The target was a bacterial methyltransferase domain-containing protein.

Target sequence: MATLEFGEEGARQVERTYATPDVVAQRAQVLALLAPQAGERVLDIGSGPGYLAESIADAVGPTGAVHGLDPSEAMNALAKARCTSRPWVHIQ

Starting nanobody, numbered sequentially along the chain: QVQLVESGGGPVEAGGSLRLSCAASGRISDDYIMAWFRQAPGKEREFLSVLLRSWGFTSIADSVKGRFTMSRDPAKITVYLQMNGLKPEDTAVYYCAAADRNTVVRSNFAASYDDWGQGTQVTVSS

Predicted structure:
Amino acid sequence: MATLEFGEEGARQVERTYATPDVVAQRAQVLALLAPQAGERVLDIGSGPGYLAESIADAVGPTGAVHGLDPSEAMNALAKARCTSRPWVHIQ
Amino acid sequence: QVQLVESGGGPVEAGGSLRLSCAASGRISDDYIMAWFRQAPGKEREFLSVLLRSWGFTSIADSVKGRFTMSRDPAKITVYLQMNGLKPEDTAVYYCAAADRNTVVRSNFAASYDDWGQGTQVTVSS
């Protein structure tokens, strides 16, 4: 059970961290190695603010699924907002 | 080093129910991903469901949604597949599979799983 331990300012700071060039490059490398295909079902354990889940969702498309799991309710709120246009993404 | 043993299969009439069990032993933790697959004669293995014990997470394939449910024993490293409304097309060998946790997993891919049981036969007569 996740509790809300993370404020809006903390969430904005995490978002800035996830936009740094090193983190962006790491996500790109994970995507390249995973090579998700249309229709696949992917679990993203520790999905945080949802950047990787968003990219995987675009690759698997609406015939697939992405389940993003994170214990932080604040992170889950960010991930849901990021992925709102992709109903095949399930954040919890 | 992980051993998986399925049980609970057998003959059943159409419309009936079965509950499959998969007992896990050896070096296994709450972080393991566990799944059910099945293989009908002449077909490739088909993903049915996945469970993450440490997260209390389950997901089920659309083809069996509403009829099959995956669950776990909270006290043991055992998972179940409850199968209701069985049809002759459900006839197959049913396999339990497990993998050590990764951060990102293609859950419906058989190659994602390191350990497999020997399978249990389910035969649904009309």

All structures and all shifts in binding described here were computational predictions, and none was checked by experiment.

The first variant carried Thr103Leu in the binder's CDR3, where the threonine formed a backbone-to-backbone hydrogen bond with target Ile45. By the score, it was level with the starting design, which remained the working design. Leucine kept the same bond, probably because this main-chain contact asked little of the side chain.

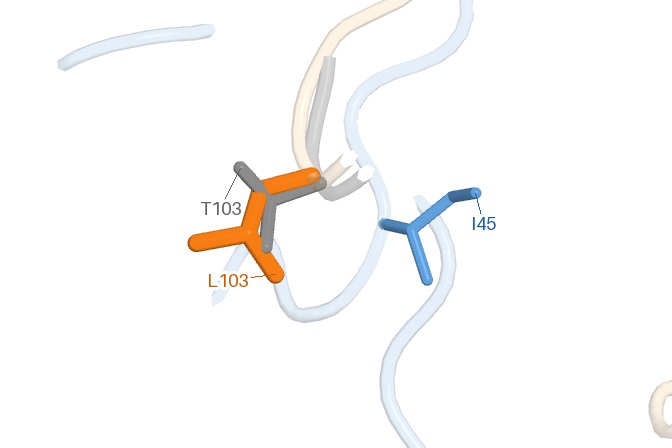
Thr103Leu beside target Ile45, with the old side chain in gray, the new one in orange and target residues in blue. Here and below, any dashes link polar atoms that lie close in one sampled model; the description keeps to bonds found in a majority of the models.

Thr103Leu was then paired with Val105Met, at a CDR3 residue whose backbone bonded to that of target Leu43. The score was again about even, and neither mutation was kept. Met105 retained its bond and packed against Leu43, while binder Val104 reached target Asp44 and Leu52. Leu103, however, lost its bond to Ile45, so gains and losses may have cancelled.

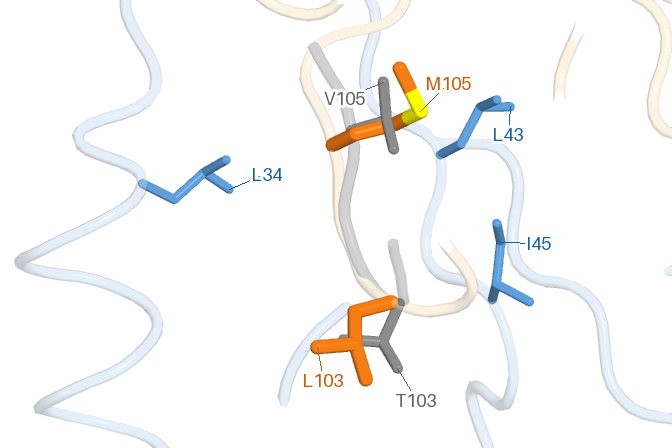
Val105Met and Thr103Leu with target Leu34, Leu43 and Ile45.

Phe109Arg replaced a CDR3 phenylalanine that had no stable contact with the target. This variant was far superior by the score and became the working design. Arg109 lay against target Glu40 and formed a salt bridge with it. A long, positively charged side chain apparently put an idle position to use by reaching an acid that binder Arg106 already engaged.

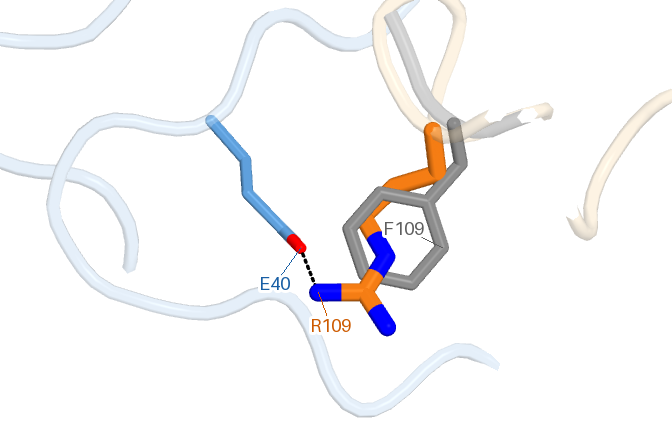
Phe109Arg with target Glu40.

In CDR2, Phe57Met and Ser59Gly were introduced together. Phe57 rested on target Leu43, His67, Leu69 and Gln92, and Ser59 hydrogen-bonded to target Arg41. The pair was inferior by the score and was dropped. Met57 only grazed Gln92, and Gly59 had no hydroxyl to bond with. Neighbouring binder residues rearranged their packing, but evidently did not make up for the lost ring and hydrogen bond.

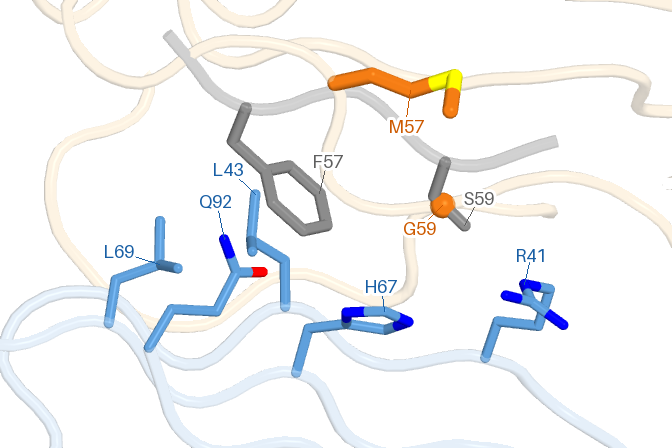
Phe57Met and Ser59Gly with target Arg41, Leu43, His67, Leu69 and Gln92.

The next variant combined Arg106Asn and Ser107Pro in CDR3. Arg106 formed a salt bridge with target Glu40, and both packed on target Leu34 and bonded to its backbone. Ser107 made two kinds of hydrogen bond to the backbone of target Arg41 and touched Leu43. The score placed this variant far below the working design. Asn106 kept only a hydrogen bond to Glu40, and Pro107 only the Leu43 packing. Binder Phe47, Ile60 and Asn108 also lost contacts with Arg41. Proline lacks a backbone NH, which plausibly disrupted the pairing with this strand, though the missing charge may also have mattered.

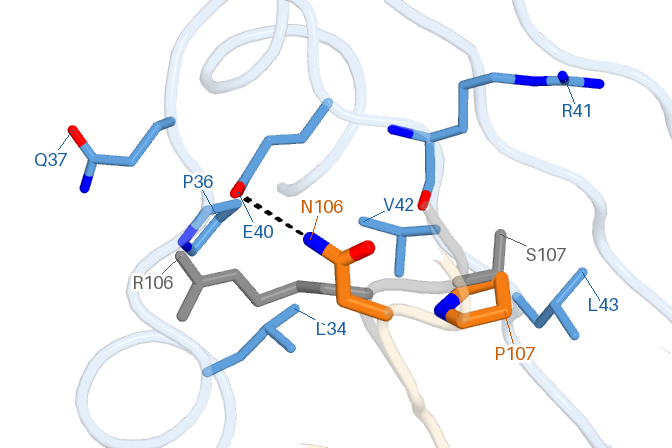
Arg106Asn and Ser107Pro with target Leu34, Glu40, Arg41 and Leu43.

Phe57Tyr added just a hydroxyl to the ring lying on target Leu43, His67, Leu69 and Gln92. It proved far inferior by the score. Tyr57 gained a hydrogen bond to His67 but stopped packing on Gln92, and binder Leu52 lost target Leu43. The hydroxyl may have fitted poorly in this partly hydrophobic site, although these small changes did not fully explain so large a drop.

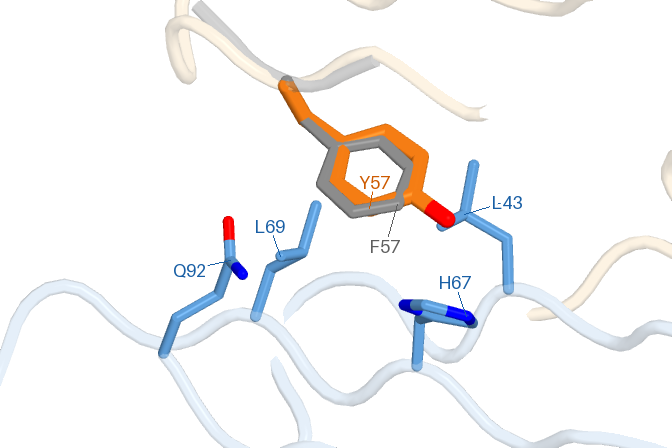
Phe57Tyr with target Leu43, His67, Leu69 and Gln92.

Arg101Tyr, Thr103Leu, Arg106Trp and Asn108Gln were tested as a set in CDR3. Arg101 brushed target Ile45, Thr103 bonded to its backbone, and Arg106 held target Leu34 and Glu40. Asn108 packed on target Glu40 and Arg41 and bonded to the Arg41 backbone. By the score, the set was far inferior. Tyr101 packed on Ile45, but the hydrogen bonds from positions 103, 106 and 108 vanished, as did the salt bridge from 106. Added bulk seemed a poor substitute for these polar links.

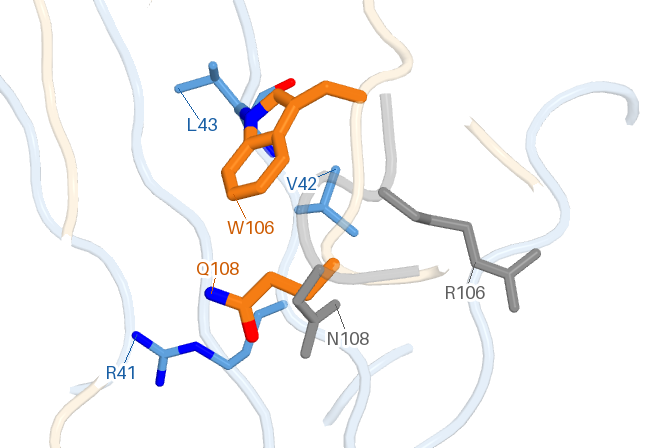
Arg106Trp and Asn108Gln with target Arg41, Val42 and Leu43, the old binder superimposed on the new pose.

Another variant brought together Ser59Met, Val104Leu, Ser107Ile and Asn108Tyr. Val104 touched target Leu34, while the two serines and the asparagine all hydrogen-bonded to target Arg41. The result was far inferior by the score. Leu104 extended its packing to target Asp44 and Leu52, and binder Asp62 gained a salt bridge with Arg41. Yet Arg41 lost its hydrogen bonds from binder positions 59, 60 and 108, and Ile107 kept only the main-chain pairing. The erosion of this network was the likeliest cost.

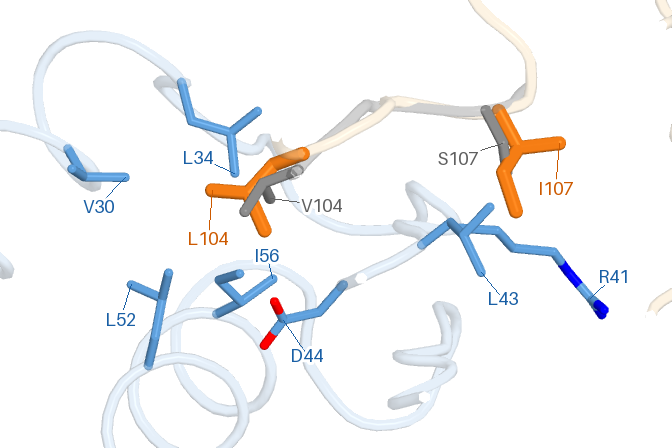
Val104Leu and Ser107Ile with target Leu34, Arg41, Leu43, Asp44 and Leu52.

Asn108His was tested alone, changing the residue that sat against target Glu40 and Arg41 and bonded to the Arg41 backbone. The score ranked it far inferior to the working design. The complex could not be modelled with confidence, so no new contacts could be assigned. The size and bonding geometry of asparagine may have been hard to replace here.

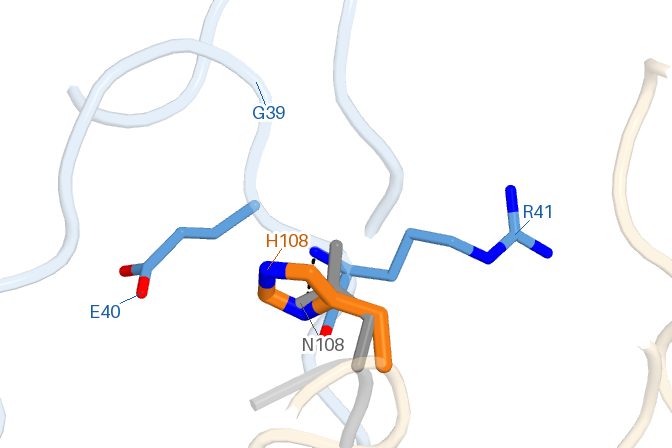
Asn108His with target Gly39, Glu40 and Arg41.

Phe57Tyr returned alongside Ser59Arg, altering both the ring on target Leu43, His67, Leu69 and Gln92 and the serine bonded to target Arg41. This pair was far inferior by the score. Both new residues hydrogen-bonded to His67, but Arg59 brought a positive charge close to Arg41, which lost its contacts with binder Phe47 and Ile60. Repulsion was plausible, but the tyrosine had already fared badly alone.

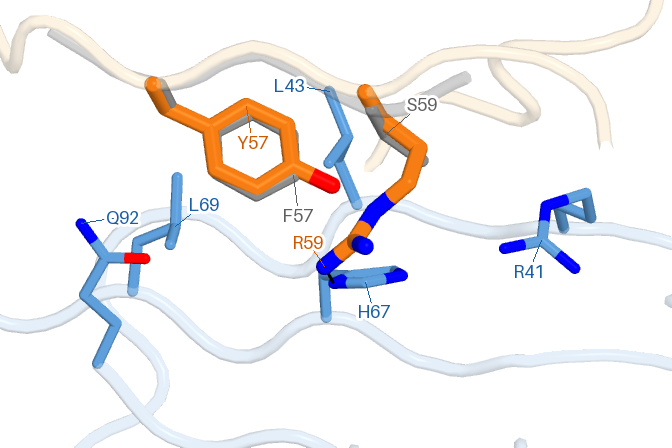
Phe57Tyr and Ser59Arg with target Arg41, Leu43, His67, Leu69 and Gln92.

Leu52Phe in CDR2 was combined with Arg101Leu, Asn102Lys and Ser107Leu in CDR3. Binder Leu52 packed on target Leu43 and Ile45, Arg101 and Asn102 skimmed Ile45, and Ser107 bonded to the backbone of target Arg41. By the score, this variant fell far short of the working design. Phe52 traded Leu43 for target Leu69, Leu101 packed on Ile45, and Lys102 stayed peripheral. Like isoleucine before it, Leu107 kept the main-chain pairing but lost the additional bond to Arg41, hinting that the hydroxyl mattered.

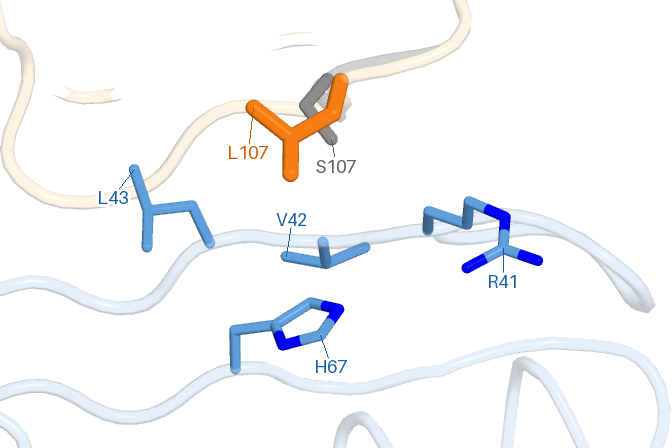
Ser107Leu with target Arg41, Val42, Leu43 and His67.

Asn102Ser, Arg106His, Ser107Arg and Asn108Ser came next. Asn102 made only glancing contact with target Ile45, whereas the other three residues gripped target Leu34, Glu40 and Arg41. The variant was far inferior by the score, and no reliable binding pose emerged. Changing three adjacent anchors at once may have been too disruptive, but no single mutation could be blamed.

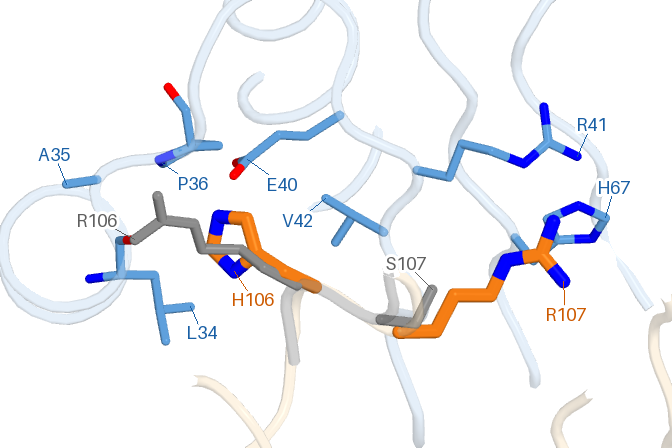
Arg106His and Ser107Arg with target Leu34, Glu40, Arg41 and Val42.

Asn102Gln and Arg106Lys altered the residue at the edge of target Ile45 and the one engaging target Leu34 and Glu40. This variant was superior by the score, and both mutations joined Phe109Arg in the working design. Gln102 remained marginal. Lys106 preserved the arginine's interactions, added a hydrogen bond to the backbone of target Ala35 and packed on Glu40. Unlike asparagine, tryptophan or histidine, lysine retained both reach and a dependable positive charge. That made it the likelier contributor, although it was not tested alone.

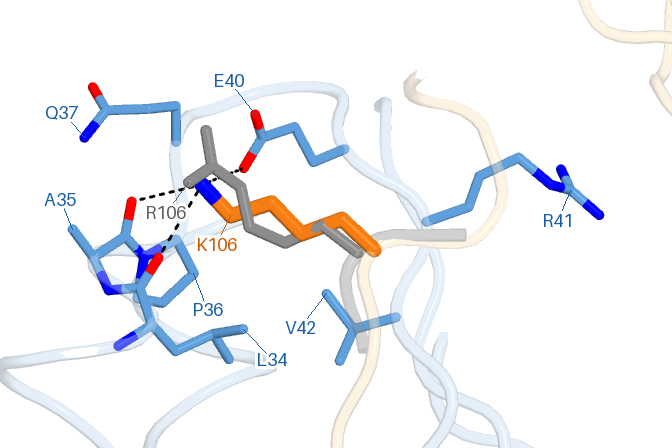
Arg106Lys with target Leu34, Ala35 and Glu40.

The following variant carried Trp55Phe, Thr103Ser, Val104Leu and Ser107Thr. Trp55, in CDR2, covered target Ile45, Leu69, Asp70 and Pro71. Val104 touched target Leu34, and Thr103 and Ser107 paired with the backbone of target Ile45 and Arg41, respectively. The score rated it superior, and all four mutations were carried forward. Phe55 covered the same patch and added a backbone hydrogen bond to target Gln92, while Ser103 and Thr107 preserved their predecessors' bonds. Leu104 again reached target Asp44 and Leu52. Binder Ser59 gained a bond to target His67, and binder Ile33 met target Leu43 as binder Leu52 and Val105 stopped packing on it. The set probably succeeded by adding contacts while sparing the polar network.

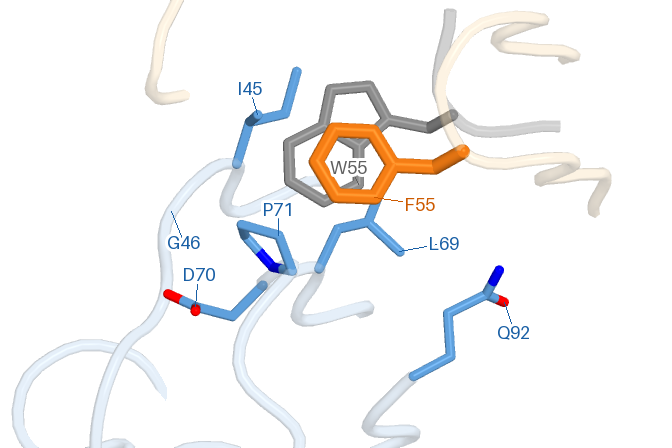
Trp55Phe with target Ile45, Leu69, Asp70, Pro71 and Gln92.

Gly56Ile and Phe57Val changed a CDR2 glycine that lightly touched target Gln92 and the adjacent ring on target Leu43, His67, Leu69 and Gln92. The pair was inferior by the score and was discarded. Binder Ile56 made a backbone hydrogen bond to Gln92, but Val57 reached only His67 and Leu69, and binder Phe55 lost target Ile45 and Asp70. Valine was probably too small, and replacing glycine may also have strained the loop.

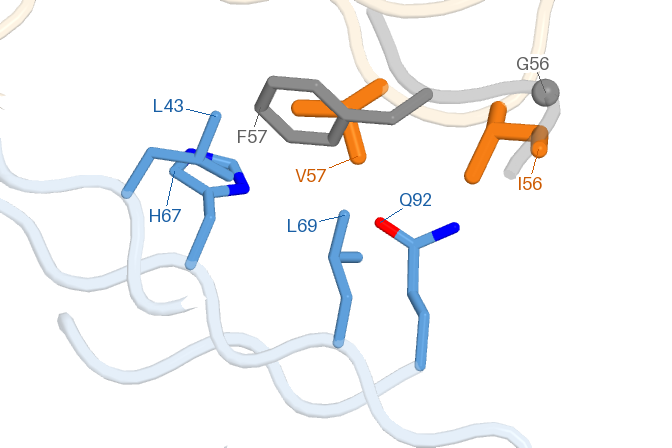
Phe57Val and Gly56Ile with target Leu43, His67, Leu69 and Gln92.

Tyr32His and Met34Phe changed two CDR1 residues with no persistent target contact. The variant was comparable by the score and was not adopted. Neither new side chain engaged the target, and the loss of packing between binder Ile33 and target Leu43 appeared to matter little.

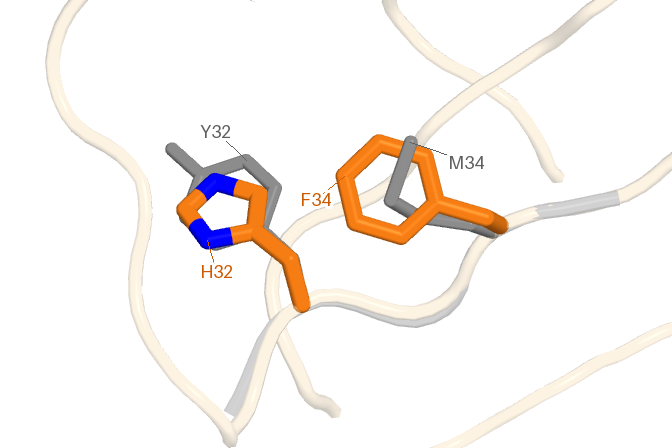
Tyr32His and Met34Phe, with no target residue near enough to be drawn.

The best design therefore carried Trp55Phe, Asn102Gln, Thr103Ser, Val104Leu, Arg106Lys, Ser107Thr and Phe109Arg. It was far superior to the starting design by the score, and its interface was predicted with confidence.

Final sequence: QVQLVESGGGPVEAGGSLRLSCAASGRISDDYIMAWFRQAPGKEREFLSVLLRSFGFTSIADSVKGRFTMSRDPAKITVYLQMNGLKPEDTAVYYCAAADRQSLVKTNRAASYDDWGQGTQVTVSS

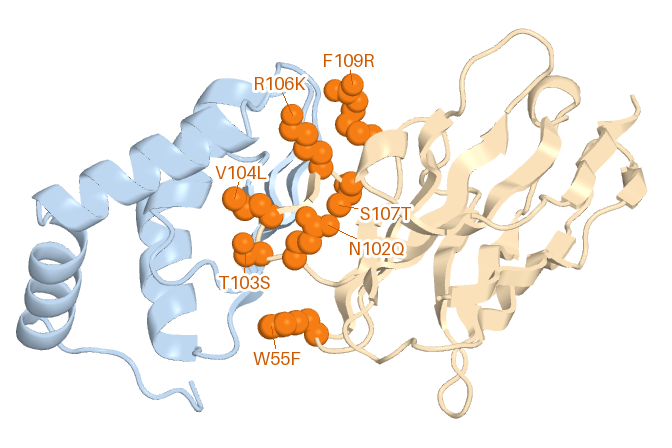
The final complex, with the target in pale blue, the binder in pale orange and the mutated side chains as orange spheres.

For this target, the predictions favored a CDR3 whose backbone at positions 103, 105 and 107 paired with the target strand at Ile45, Leu43 and Arg41. Position 103 tolerated several side chains, whereas 107 did best with a small hydroxyl-bearing one and 108 with asparagine. Long, positive side chains at 106 and 109 suited target Glu40, with Phe109Arg the only gain traced to a single mutation. Leucine at 104 fitted against target Leu34 and Leu52. In CDR2, the predictions favored an aromatic ring at 55 over target Ile45, Leu69 and Pro71, phenylalanine at 57, and serine at 59 between target Arg41 and His67. They argued against tyrosine at 57 and histidine at 108, and against combinations that shrank 57, removed the charge at 106, put proline or bulk at 107, or traded the hydrogen bonds around target Arg41 for extra packing.